# Fitting an antibody to the helical face of a toxin

The surface this antibody Fv covers is mostly helical, with exposed valine and aromatic side chains set among charged ones, and it extends onto neighboring strands and the C-terminal tail. It belongs to a toxin from the Bacteroidota/Chlorobiota group.

Target sequence: MAEYKLTNKAVEDISKIWDYTFEVWSENQADKYYDELISNCQEIAENPDLRKSYEGISKQLLGMKANRHIIFYRTLSESYVEITRILHERMDLKKRITE

Starting design: VH: EVQLVESGGGLVQPGGSLRLSCAASGFTSRIYIINWVRQAPGKGLEWVGEILIVRSLHTTHYAESVKGRFTISRDDSKNSLYLQMNSLKTEDTAVYYCARRYAKGDPDFGPDGGFAPWGQGTTVTVSS VL: DIVMTQTPLSLSVTPGQPASISCKSSQSVTDDDGNNYLNWVLQKPGQSPQRLIYEASKRASGVPDRFSGSGSGTDFTLKISRVEAEDVGVYYCMQDYTFLTFGQGTKLEIK

Modelled complex:
């Protein structure tokens, strides 16, 4: 069974995304976007090799676009991935990831 | 103050089921993680699983040793979390703790991380 | 899984003397902002675990300043500058970078 795990930093990223969406839109939209992000994490776990490489930023780093964000991850095994960050697509990704 | 109180431990036969409770109070954060951790007699601490709470939603993860047998759930009406343990084995004998994972910047921990929300534990004995 | 390895597993210390415990992780528990997801937990006899140190070096509320933590990445140390009788118990390092993983514990006793 394909699985994912979230780093504590990725959980912090999710929390910030939820809070922002709640403030700008609504609780319902924040919950829907959270569900979308979690669903995409599961999709990454099921198909980890079909995503864009970001190794120019960090070793073995992969990413998948989910709406306005990029979900960054590394494969741990064929059926297990570690979600390391979830960052807005317009952020300076190299700075945020390598700081 | 943030507090966690475990209950529901007892004696159960192998193959049996038991539901532990973790009563949570004093939380102000909308997003947080509660862990279940156990300690077999004379042994060290072992992670059992977590529940990531996102307001009305949640996501769970489990240690391989309990996956498929244990389920973490929540009851919003009672501010309680549960650990449903099925198909219990003698190696599940332990004191079970619920504990909140530290999060930097979370107001529930204060500026000096003064809250150490480990519960008192509840004992599960699995024997025939 | 992140494996945490403690050394030593047992310490016997004369009151007033220093003590030091090492903890190594199988992979870095430091994030890209430099935050260390490393904790020290004390379990006194007959009690539940209590947090002493979080973020590798920060003392939890009520923890005496004779306890100090240091390290980053994969190597961490807990030091007690002058051991007192109340310090007896089992010390665990614990990472909370991804899930929770504990070291084997270090039992501290008074000579």
């Amino acid at each position: 069974m394909a699985e994912y795990k979230l780093t504590n930093k990725a959980v912090e990223d999710i929390s910030k995304i939820w809070d922002y969406t709640f403030e700008v839109w609504s609780e319902n939209q924040a919950d829907k976007y959270y569900d979308e992000l979690i669903s995409n994490c599961q999709e990454i776990a099921e198909n980890p090799d079909l995503r864009k490489s970001y190794e120019g930023i960090s070793k073995q780093l992969l990413g998948m676009k989910a709406n306005r964000h990029i979900i960054f991850y590394r494969t741990l095994s064929e059926s297990y991935v570690e979600i390391t960050r979830i960052l807005h697509e317009r952020m300076d990704l190299k700075k945020r990831i390598t700081e | 103050e943030v507090q966690l109180v475990e209950s529901g431990g007892g004696l159960v036969q192998p193959g049996g089921s038991l539901r532990l409770s973790c009563a949570a109070s004093g939380f102000t954060s909308r997003i947080y993680i509660i862990n279940w951790v156990r300690q077999a007699p004379g042994k060290g601490l072992e992670w059992v699983g977590e529940i990531l709470i996102v307001r009305s939603l949640h996501t769970t993860h489990y240690a391989e040793s309990v996956k498929g047998r244990f389920t973490i759930s929540r009851d919003d009406s009672k501010n309680s979390l549960y650990l449903q343990m099925n198909s219990l084995k003698t190696e599940d004998t332990a004191v079970y703790y619920c504990a909140r994972r530290y999060a930097k910047g979370d107001p529930d921990f204060g500026p000096d991380g003064g809250f150490a929300p480990w519960g008192q534990g509840t004992t599960v004995t699995v024997s025939s | 899984d992140i494996v945490m390895t403690q050394t030593p597993l047992s310490l016997s210390v004369t009151p007033g003397q220093p003590a030091s415990i090492s903890c190594k992780s199988s992979q870095s528990v430091t994030d890209d902002d430099g935050n260390n997801y490393l904790n020290w937990v004390l379990q006194k006899p007959g009690q539940s675990p209590q947090r002493l140190i979080y973020e590798a070096s920060k003392r939890a509320s009520g923890v005496p300043d004779r306890f100090s933590g240091s390290g980053s990445g994969t190597d961490f140390t807990l030091k007690i500058s002058r051991v007192e009788a109340e310090d007896v118990g089992v010390y665990y390092c614990m990472q909370d970078y991804t899930f929770l993983t504990f070291g084997q514990g270090t039992k501290l006793e008074i000579k």

All structures and outcomes here come from computation, and none from experiment. Residues are numbered sequentially along each chain, without an antibody numbering scheme, and binder residues are labeled VH or VL.

At the start, VH lies against the target's V11, W18, F22 and Y34, while VL meets the stretch from K5 to K9 and reaches the tail at I97. Each mutant is built on and compared with the template, meaning the best design so far.

## Around the target's N-terminal strand and helix

The first mutant pairs VH L52Y with VL Q27G. VH L52 rests on target V11, while VL Q27 only grazes target E82. When both mutations are applied, contact with the target should weaken greatly. The mutant has no reliable modelled placement, so its contacts cannot be read. Tyrosine may be too bulky beside V11, but the glycine could also contribute.

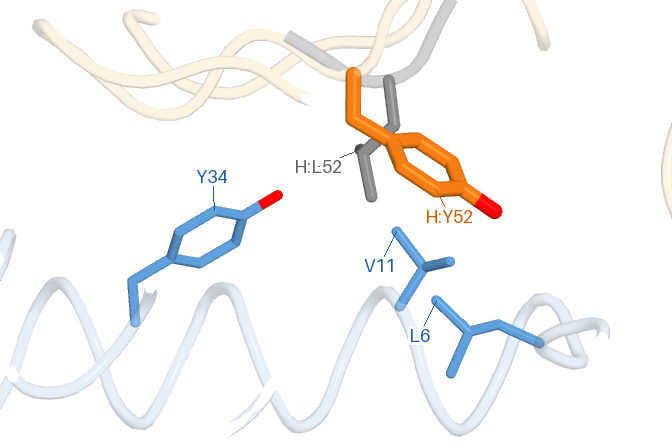
VH L52Y near target L6, V11 and Y34, with the old side chain in gray, the new one in orange and target residues in blue. In every panel, a dashed line is a polar contact in that particular model; the text goes by what most predictions agree on, which may be fewer bonds.

VL N35D puts a charge on a CDR-L1 residue that just brushes target K9. In the prediction, it neither helps nor hurts binding. The aspartate forms a salt bridge with K9, but the cost of taking water away from the charges may cancel the benefit. The template keeps its asparagine.

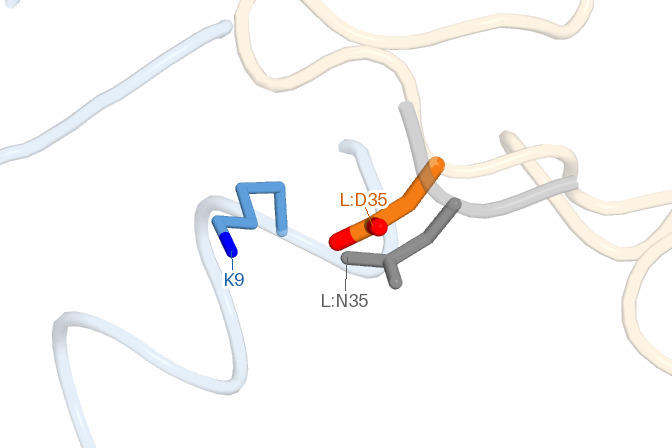
VL N35D beside target K9.

VH R30K comes together with VL T98D. The arginine lies against target W18 and F22, and the threonine against target K5. Predicted binding under this pair is severely impaired. No dependable bound arrangement emerges to show which mutation is responsible. An acid near a lysine looks attractive on paper, but it does not save this combination.

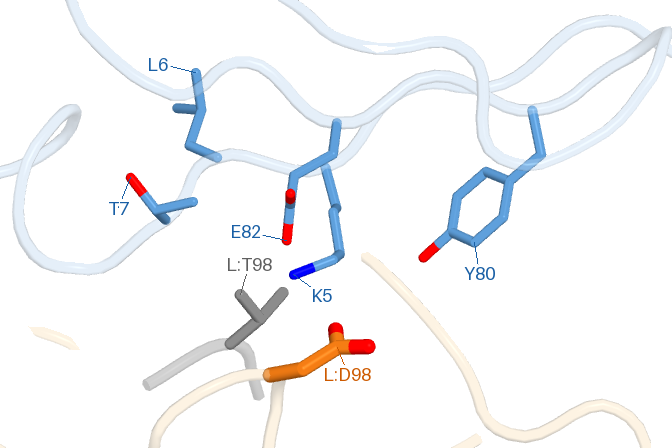
VL T98D with target K5, L6, T7, Y80 and E82.

VH A103L enlarges a CDR-H3 alanine that has no consistent contact with the target. The modelled interaction gains strength over the template, and the mutation is carried forward. Leucine reaches target V11 and E12, and neighboring VH K104 gains a backbone hydrogen bond to E12. The longer nonpolar side chain probably fills space that alanine leaves open.

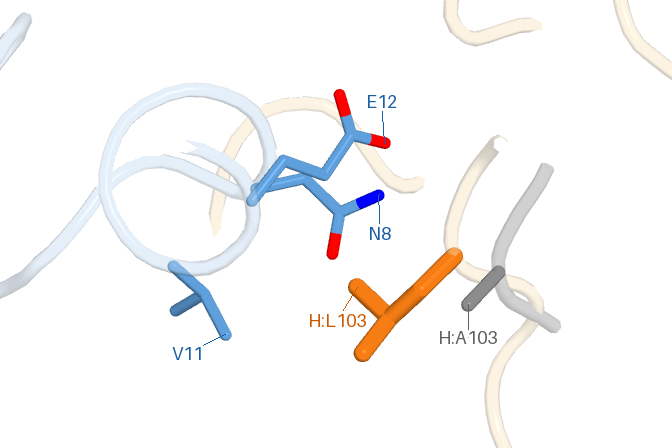
VH A103L with target N8, V11 and E12.

VL D31E lengthens an aspartate that leans on target K9 and forms a salt bridge with it. With this mutation, binding should stay about the same, and the template is unchanged. Glutamate still touches K9 but loses the bridge. Elsewhere, VH R55 and S56 gain polar contacts with the target's D31, and VL D32 with target S58, which may compensate.

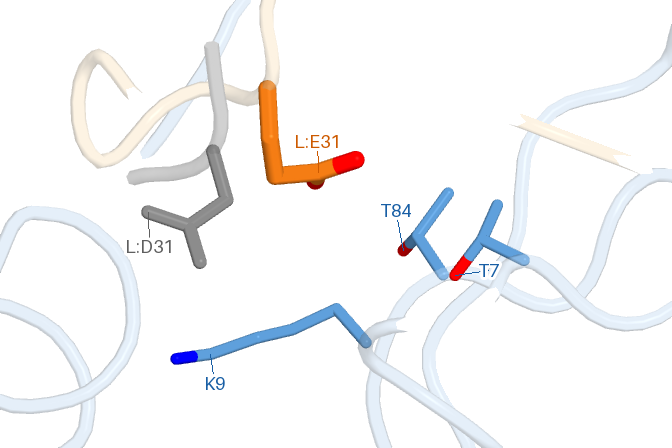
VL D31E with target T7, K9 and T84.

## VH and the patch around target V11 and W18

VH R30V shortens the side chain that covers target W18 and F22. Evaluated computationally, it makes no clear difference to binding and is not kept. Valine retains W18 and gives up F22, while VH R55 gains a salt bridge with target D31. The long reach of arginine seems dispensable here.

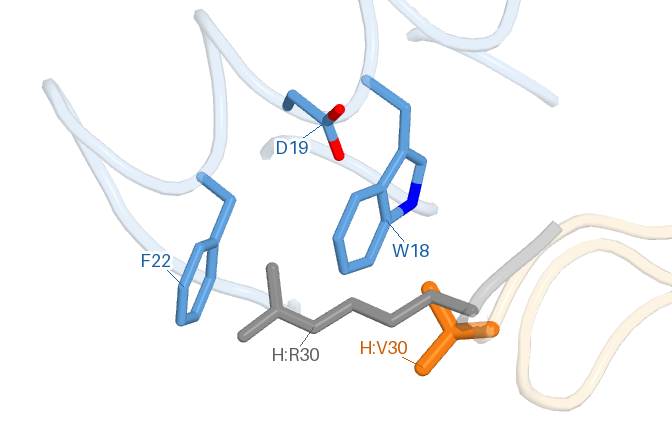
VH R30V with target W18, D19 and F22.

VH L52I with VL N35P changes the leucine on target V11 and the asparagine at the edge of target K9. Binding under this pair is predicted to be impaired, and the complex is too uncertain to supply contacts. Isoleucine branches closer to the backbone, while proline restricts the shape of a loop, so either could disturb the fit.

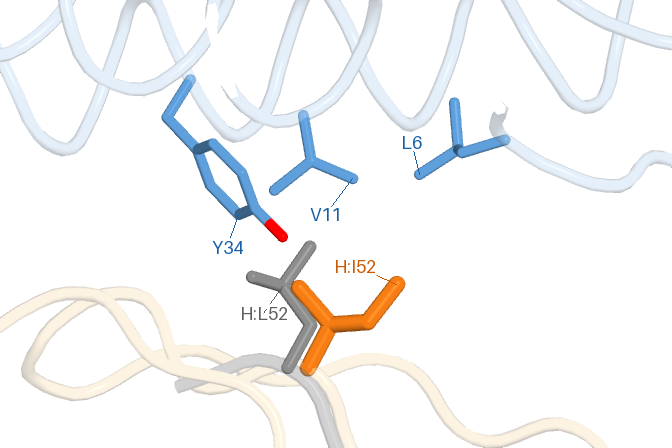
VH L52I with target L6, V11 and Y34.

VH I31V/R55G trims two side chains. VH I31 sits against target S15 and W18, and VH R55 lies on target W18 and E27, forming a salt bridge with the latter. The computed interaction becomes much stronger, and this mutant becomes the template.

Valine keeps the isoleucine's partners, while glycine hardly meets the target. VH R30 now pairs with target E27, and VH S56 hydrogen bonds to target D31 through both backbone and side chain. Glycine may let CDR-H2 settle closer to the helix, though its effect cannot be separated from the valine's.

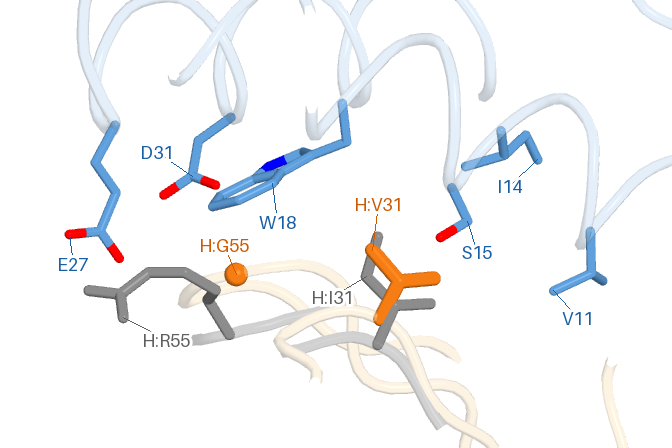
VH I31V/R55G with target V11, I14, S15, W18, E27 and D31.

## The VL loops and their VH neighbors

VH V54L is paired with VL Y97H. The valine nestles against target I14, W18 and Y34. The tyrosine touches target T7 and E82, with a hydrogen bond to E82 and a backbone link to N8. With these mutations, the hold on the target should weaken sharply.

Leucine keeps only Y34, and histidine retains T7 and N8 but loses E82. Hydrogen bonds from VH S56, VL D32 and VL D33 also disappear, and new polar contacts elsewhere apparently do not make up the loss. Either mutation might shift how the whole Fv sits.

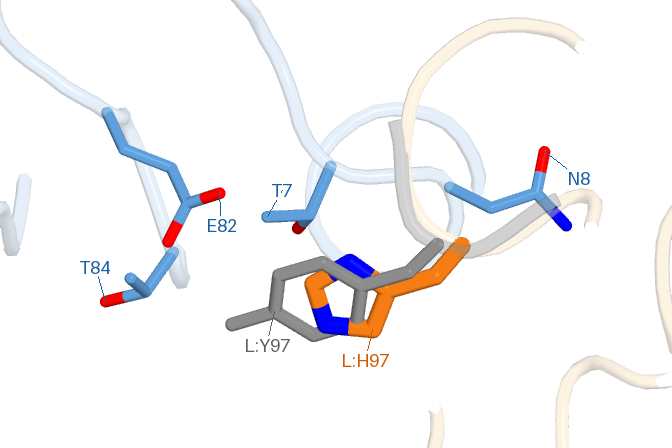
VL Y97H with target T7, N8, E82 and T84.

VH R101Q with VL D31F replaces an arginine that hydrogen bonds to target N8 and an aspartate that now only skims target K9. The pair is predicted to help binding, and both mutations join the template.

Glutamine makes little contact with N8, but phenylalanine spreads over target T7, K9 and T84. VH L103, VH K104 and VL Y37 gain packing, while VH Y102 and VL D33 lose polar contacts. Threonine methyl groups and the hydrocarbon stem of lysine plausibly make a good seat for a ring, although the glutamine may share the credit.

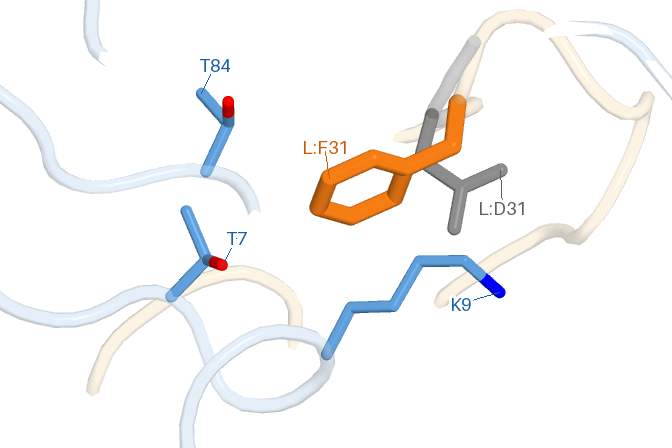
VL D31F with target T7, K9 and T84.

VH V54I comes with VL Y37A. The valine touches target W18 and Y34, and the tyrosine lies across target N8, K9 and E12, hydrogen bonding to E12. Predicted binding is preserved, and the template stays. Isoleucine keeps both aromatic partners, while alanine makes no lasting contact. Either the tyrosine matters less than its contacts suggest, or the isoleucine offsets its loss.

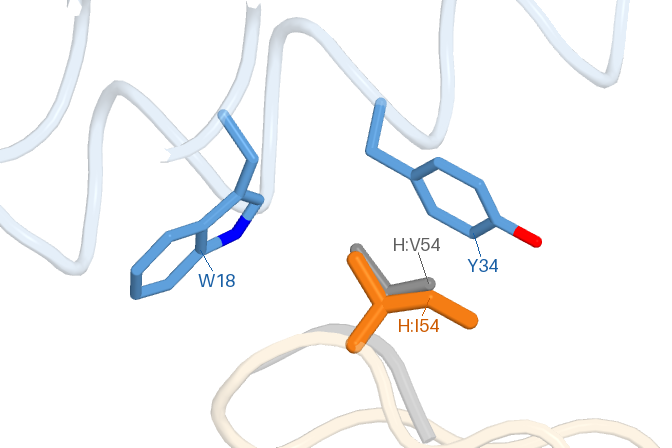
VH V54I with target W18 and Y34.

VL Y37F removes only the hydroxyl from the tyrosine that bonds to target E12. The modelled interaction keeps roughly the template's strength, and the mutation is not adopted. The ring stays on target N8 and K9 but leaves E12. VL N35 gains a hydrogen bond to K9, and CDR-H3 loses some packing. The hydroxyl appears to add little overall.

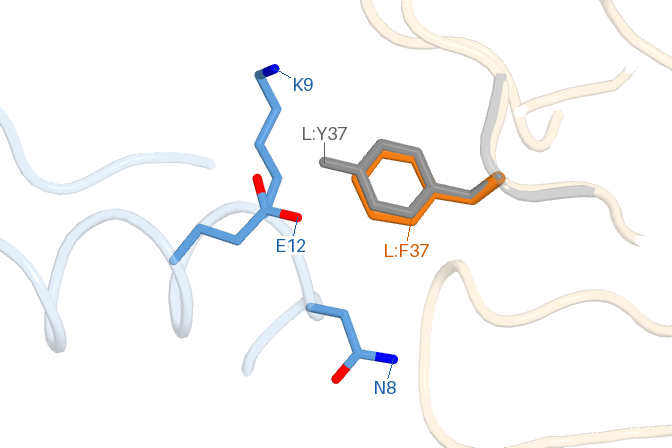
VL Y37F with target N8, K9 and E12.

The same VL Y37F is next combined with VH F115S, at a CDR-H3 position with no regular target contact. When both are applied, binding should persist about unchanged, so neither is kept. Serine also stays clear of the target, and VL F37 again rests on target N8 and K9. This fits a minor role for VH F115 at the interface, though it says little about its role in folding.

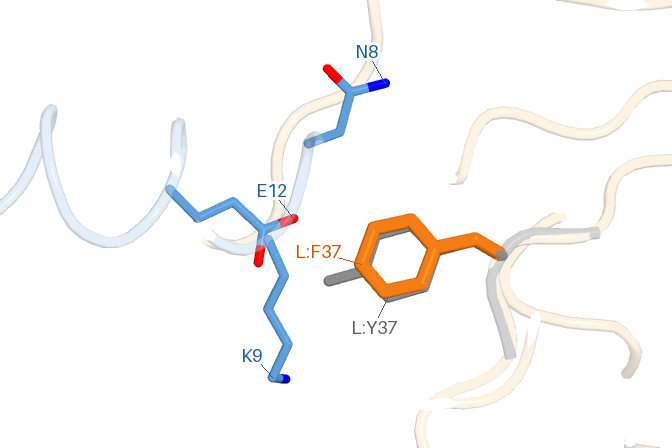
VL Y37F in the double mutant, with target N8, K9 and E12.

## From the target's second helix to its tail

VH S56W with VL D32Y introduces two aromatic rings. The serine hydrogen bonds to target D31, while the aspartate bonds to target S58, forms a salt bridge with R74 and touches I97. By the computed evaluation, the pair hurts binding.

Tryptophan keeps the backbone bond to target D31 and reaches E27, but the side-chain bond to D31 is gone. Tyrosine lies against target R74, I97 and T98 without the aspartate's polar links, and VL D33 loses its backbone bond to I97. The added packing probably fails to repay these losses.

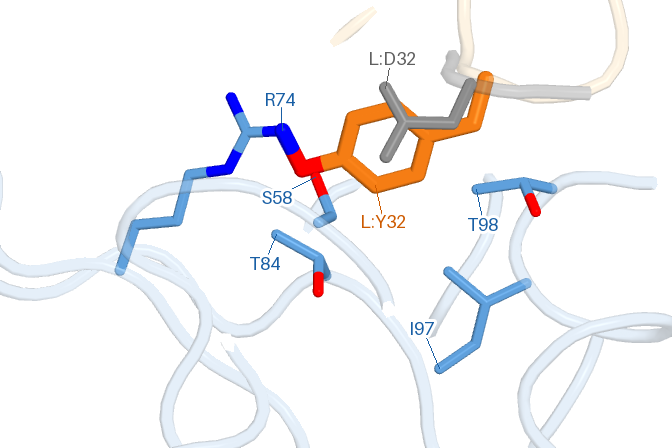
VL D32Y with target S58, R74, T84, I97 and T98.

VH V54Y alone replaces the valine that rests on target W18 and Y34. Binding under this mutation is expected to suffer. Tyrosine touches only Y34, and VH L57 loses its own contact with that residue. Leucine also loses W18 here while isoleucine keeps it, which suggests the site suits a compact side chain branched at the beta carbon.

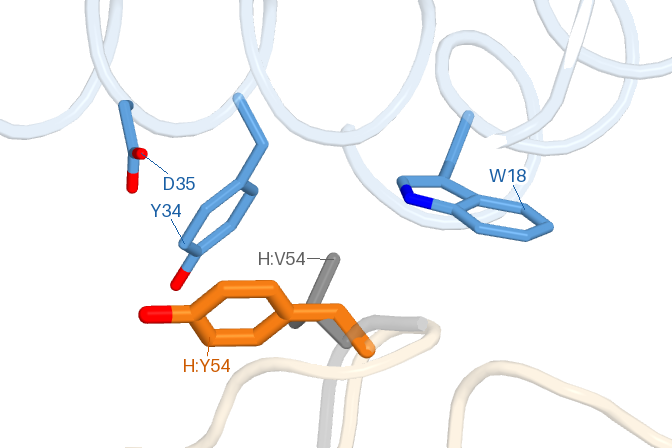
VH V54Y with target W18, Y34 and D35.

VL N35D/D96S alters the asparagine that grazes target K9 and an aspartate whose backbone bonds to target N8. The predicted interaction is about as strong as that of the template, which stays in place. Serine keeps the backbone bond, which needs no particular side chain. VL D35 again forms a salt bridge with K9 for no clear gain, while VH K104 brings a like charge near that lysine.

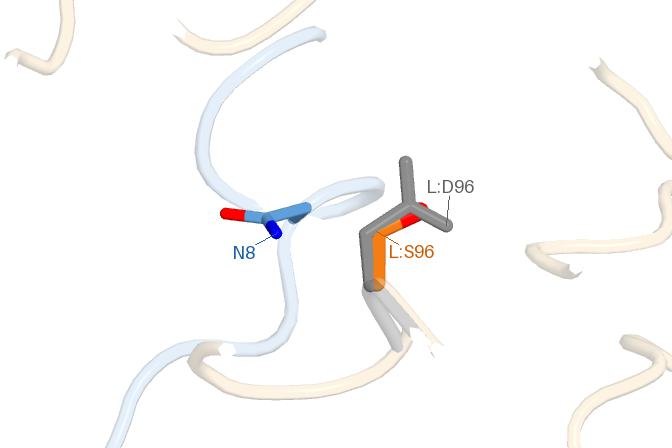
VL D96S beside target N8.

VL Q27H/D32M changes the glutamine on the fringe of target E82 and the aspartate that engages target S58, R74 and I97. With this pair applied, contact with the target should weaken. Histidine finds no steady partner. Methionine lies along target R74, T84 and I97, but the salt bridge and S58 bond are lost, as is the backbone bond from VL D33 to I97. The resemblance to VL D32Y points to the missing aspartate, though neither mutation is tested alone.

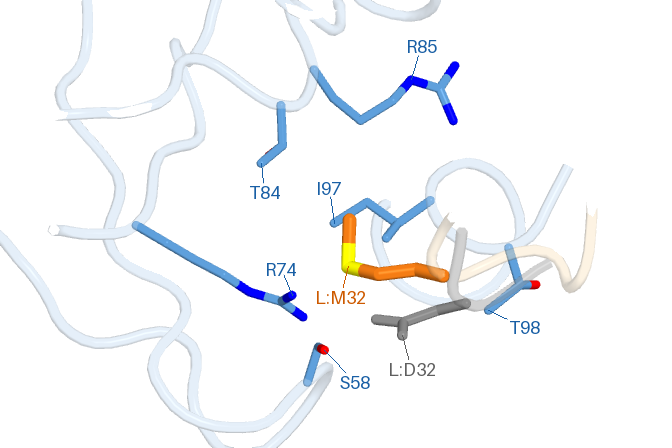
VL D32M with target S58, R74, T84, R85, I97 and T98.

## The whole interface

The best design carries VH I31V/R55G/R101Q/A103L and VL D31F. It is predicted to bind far better than the start, and its interface is modelled with confidence.

Final design: VH: EVQLVESGGGLVQPGGSLRLSCAASGFTSRVYIINWVRQAPGKGLEWVGEILIVGSLHTTHYAESVKGRFTISRDDSKNSLYLQMNSLKTEDTAVYYCARQYLKGDPDFGPDGGFAPWGQGTTVTVSS VL: DIVMTQTPLSLSVTPGQPASISCKSSQSVTFDDGNNYLNWVLQKPGQSPQRLIYEASKRASGVPDRFSGSGSGTDFTLKISRVEAEDVGVYYCMQDYTFLTFGQGTKLEIK

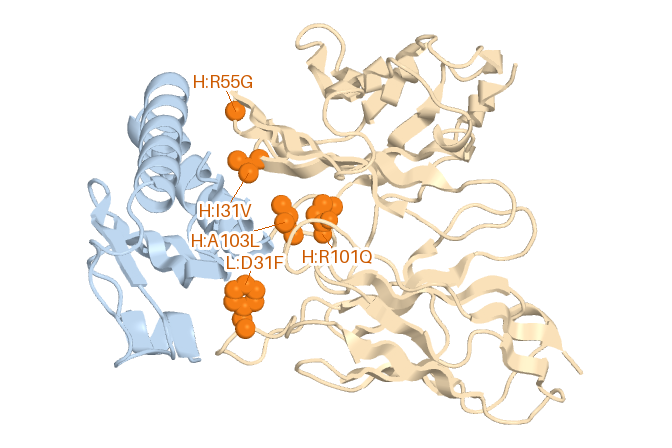
The final complex, with the target in pale blue, the binder in pale orange and the side chains that differ from the start as orange spheres.

Against the target's helices, the predictions favor nonpolar side chains of moderate size: leucine at VH 52 and 103 around target V11, valine at VH 31 on W18, and valine or isoleucine at VH 54 on W18 and Y34. They also favor a CDR-H2 with glycine at VH 55 and a serine at VH 56 that bonds to target D31.

On the VL side, they favor phenylalanine at 31 over target T7, K9 and T84, seen together with VH Q101. Aspartate at VL 32 suits target S58 and R74, and tyrosine at VL 97 suits T7 and E82. VL 37 appears tolerant, and a salt bridge from VL 35 to target K9 earns little.

The predictions argue against tyrosine at VH 54. With less certainty, because the evidence comes from paired mutations, they also discourage leucine there, replacing VH L52 or VL Y97, and trading the charge of VL D32 for bulk.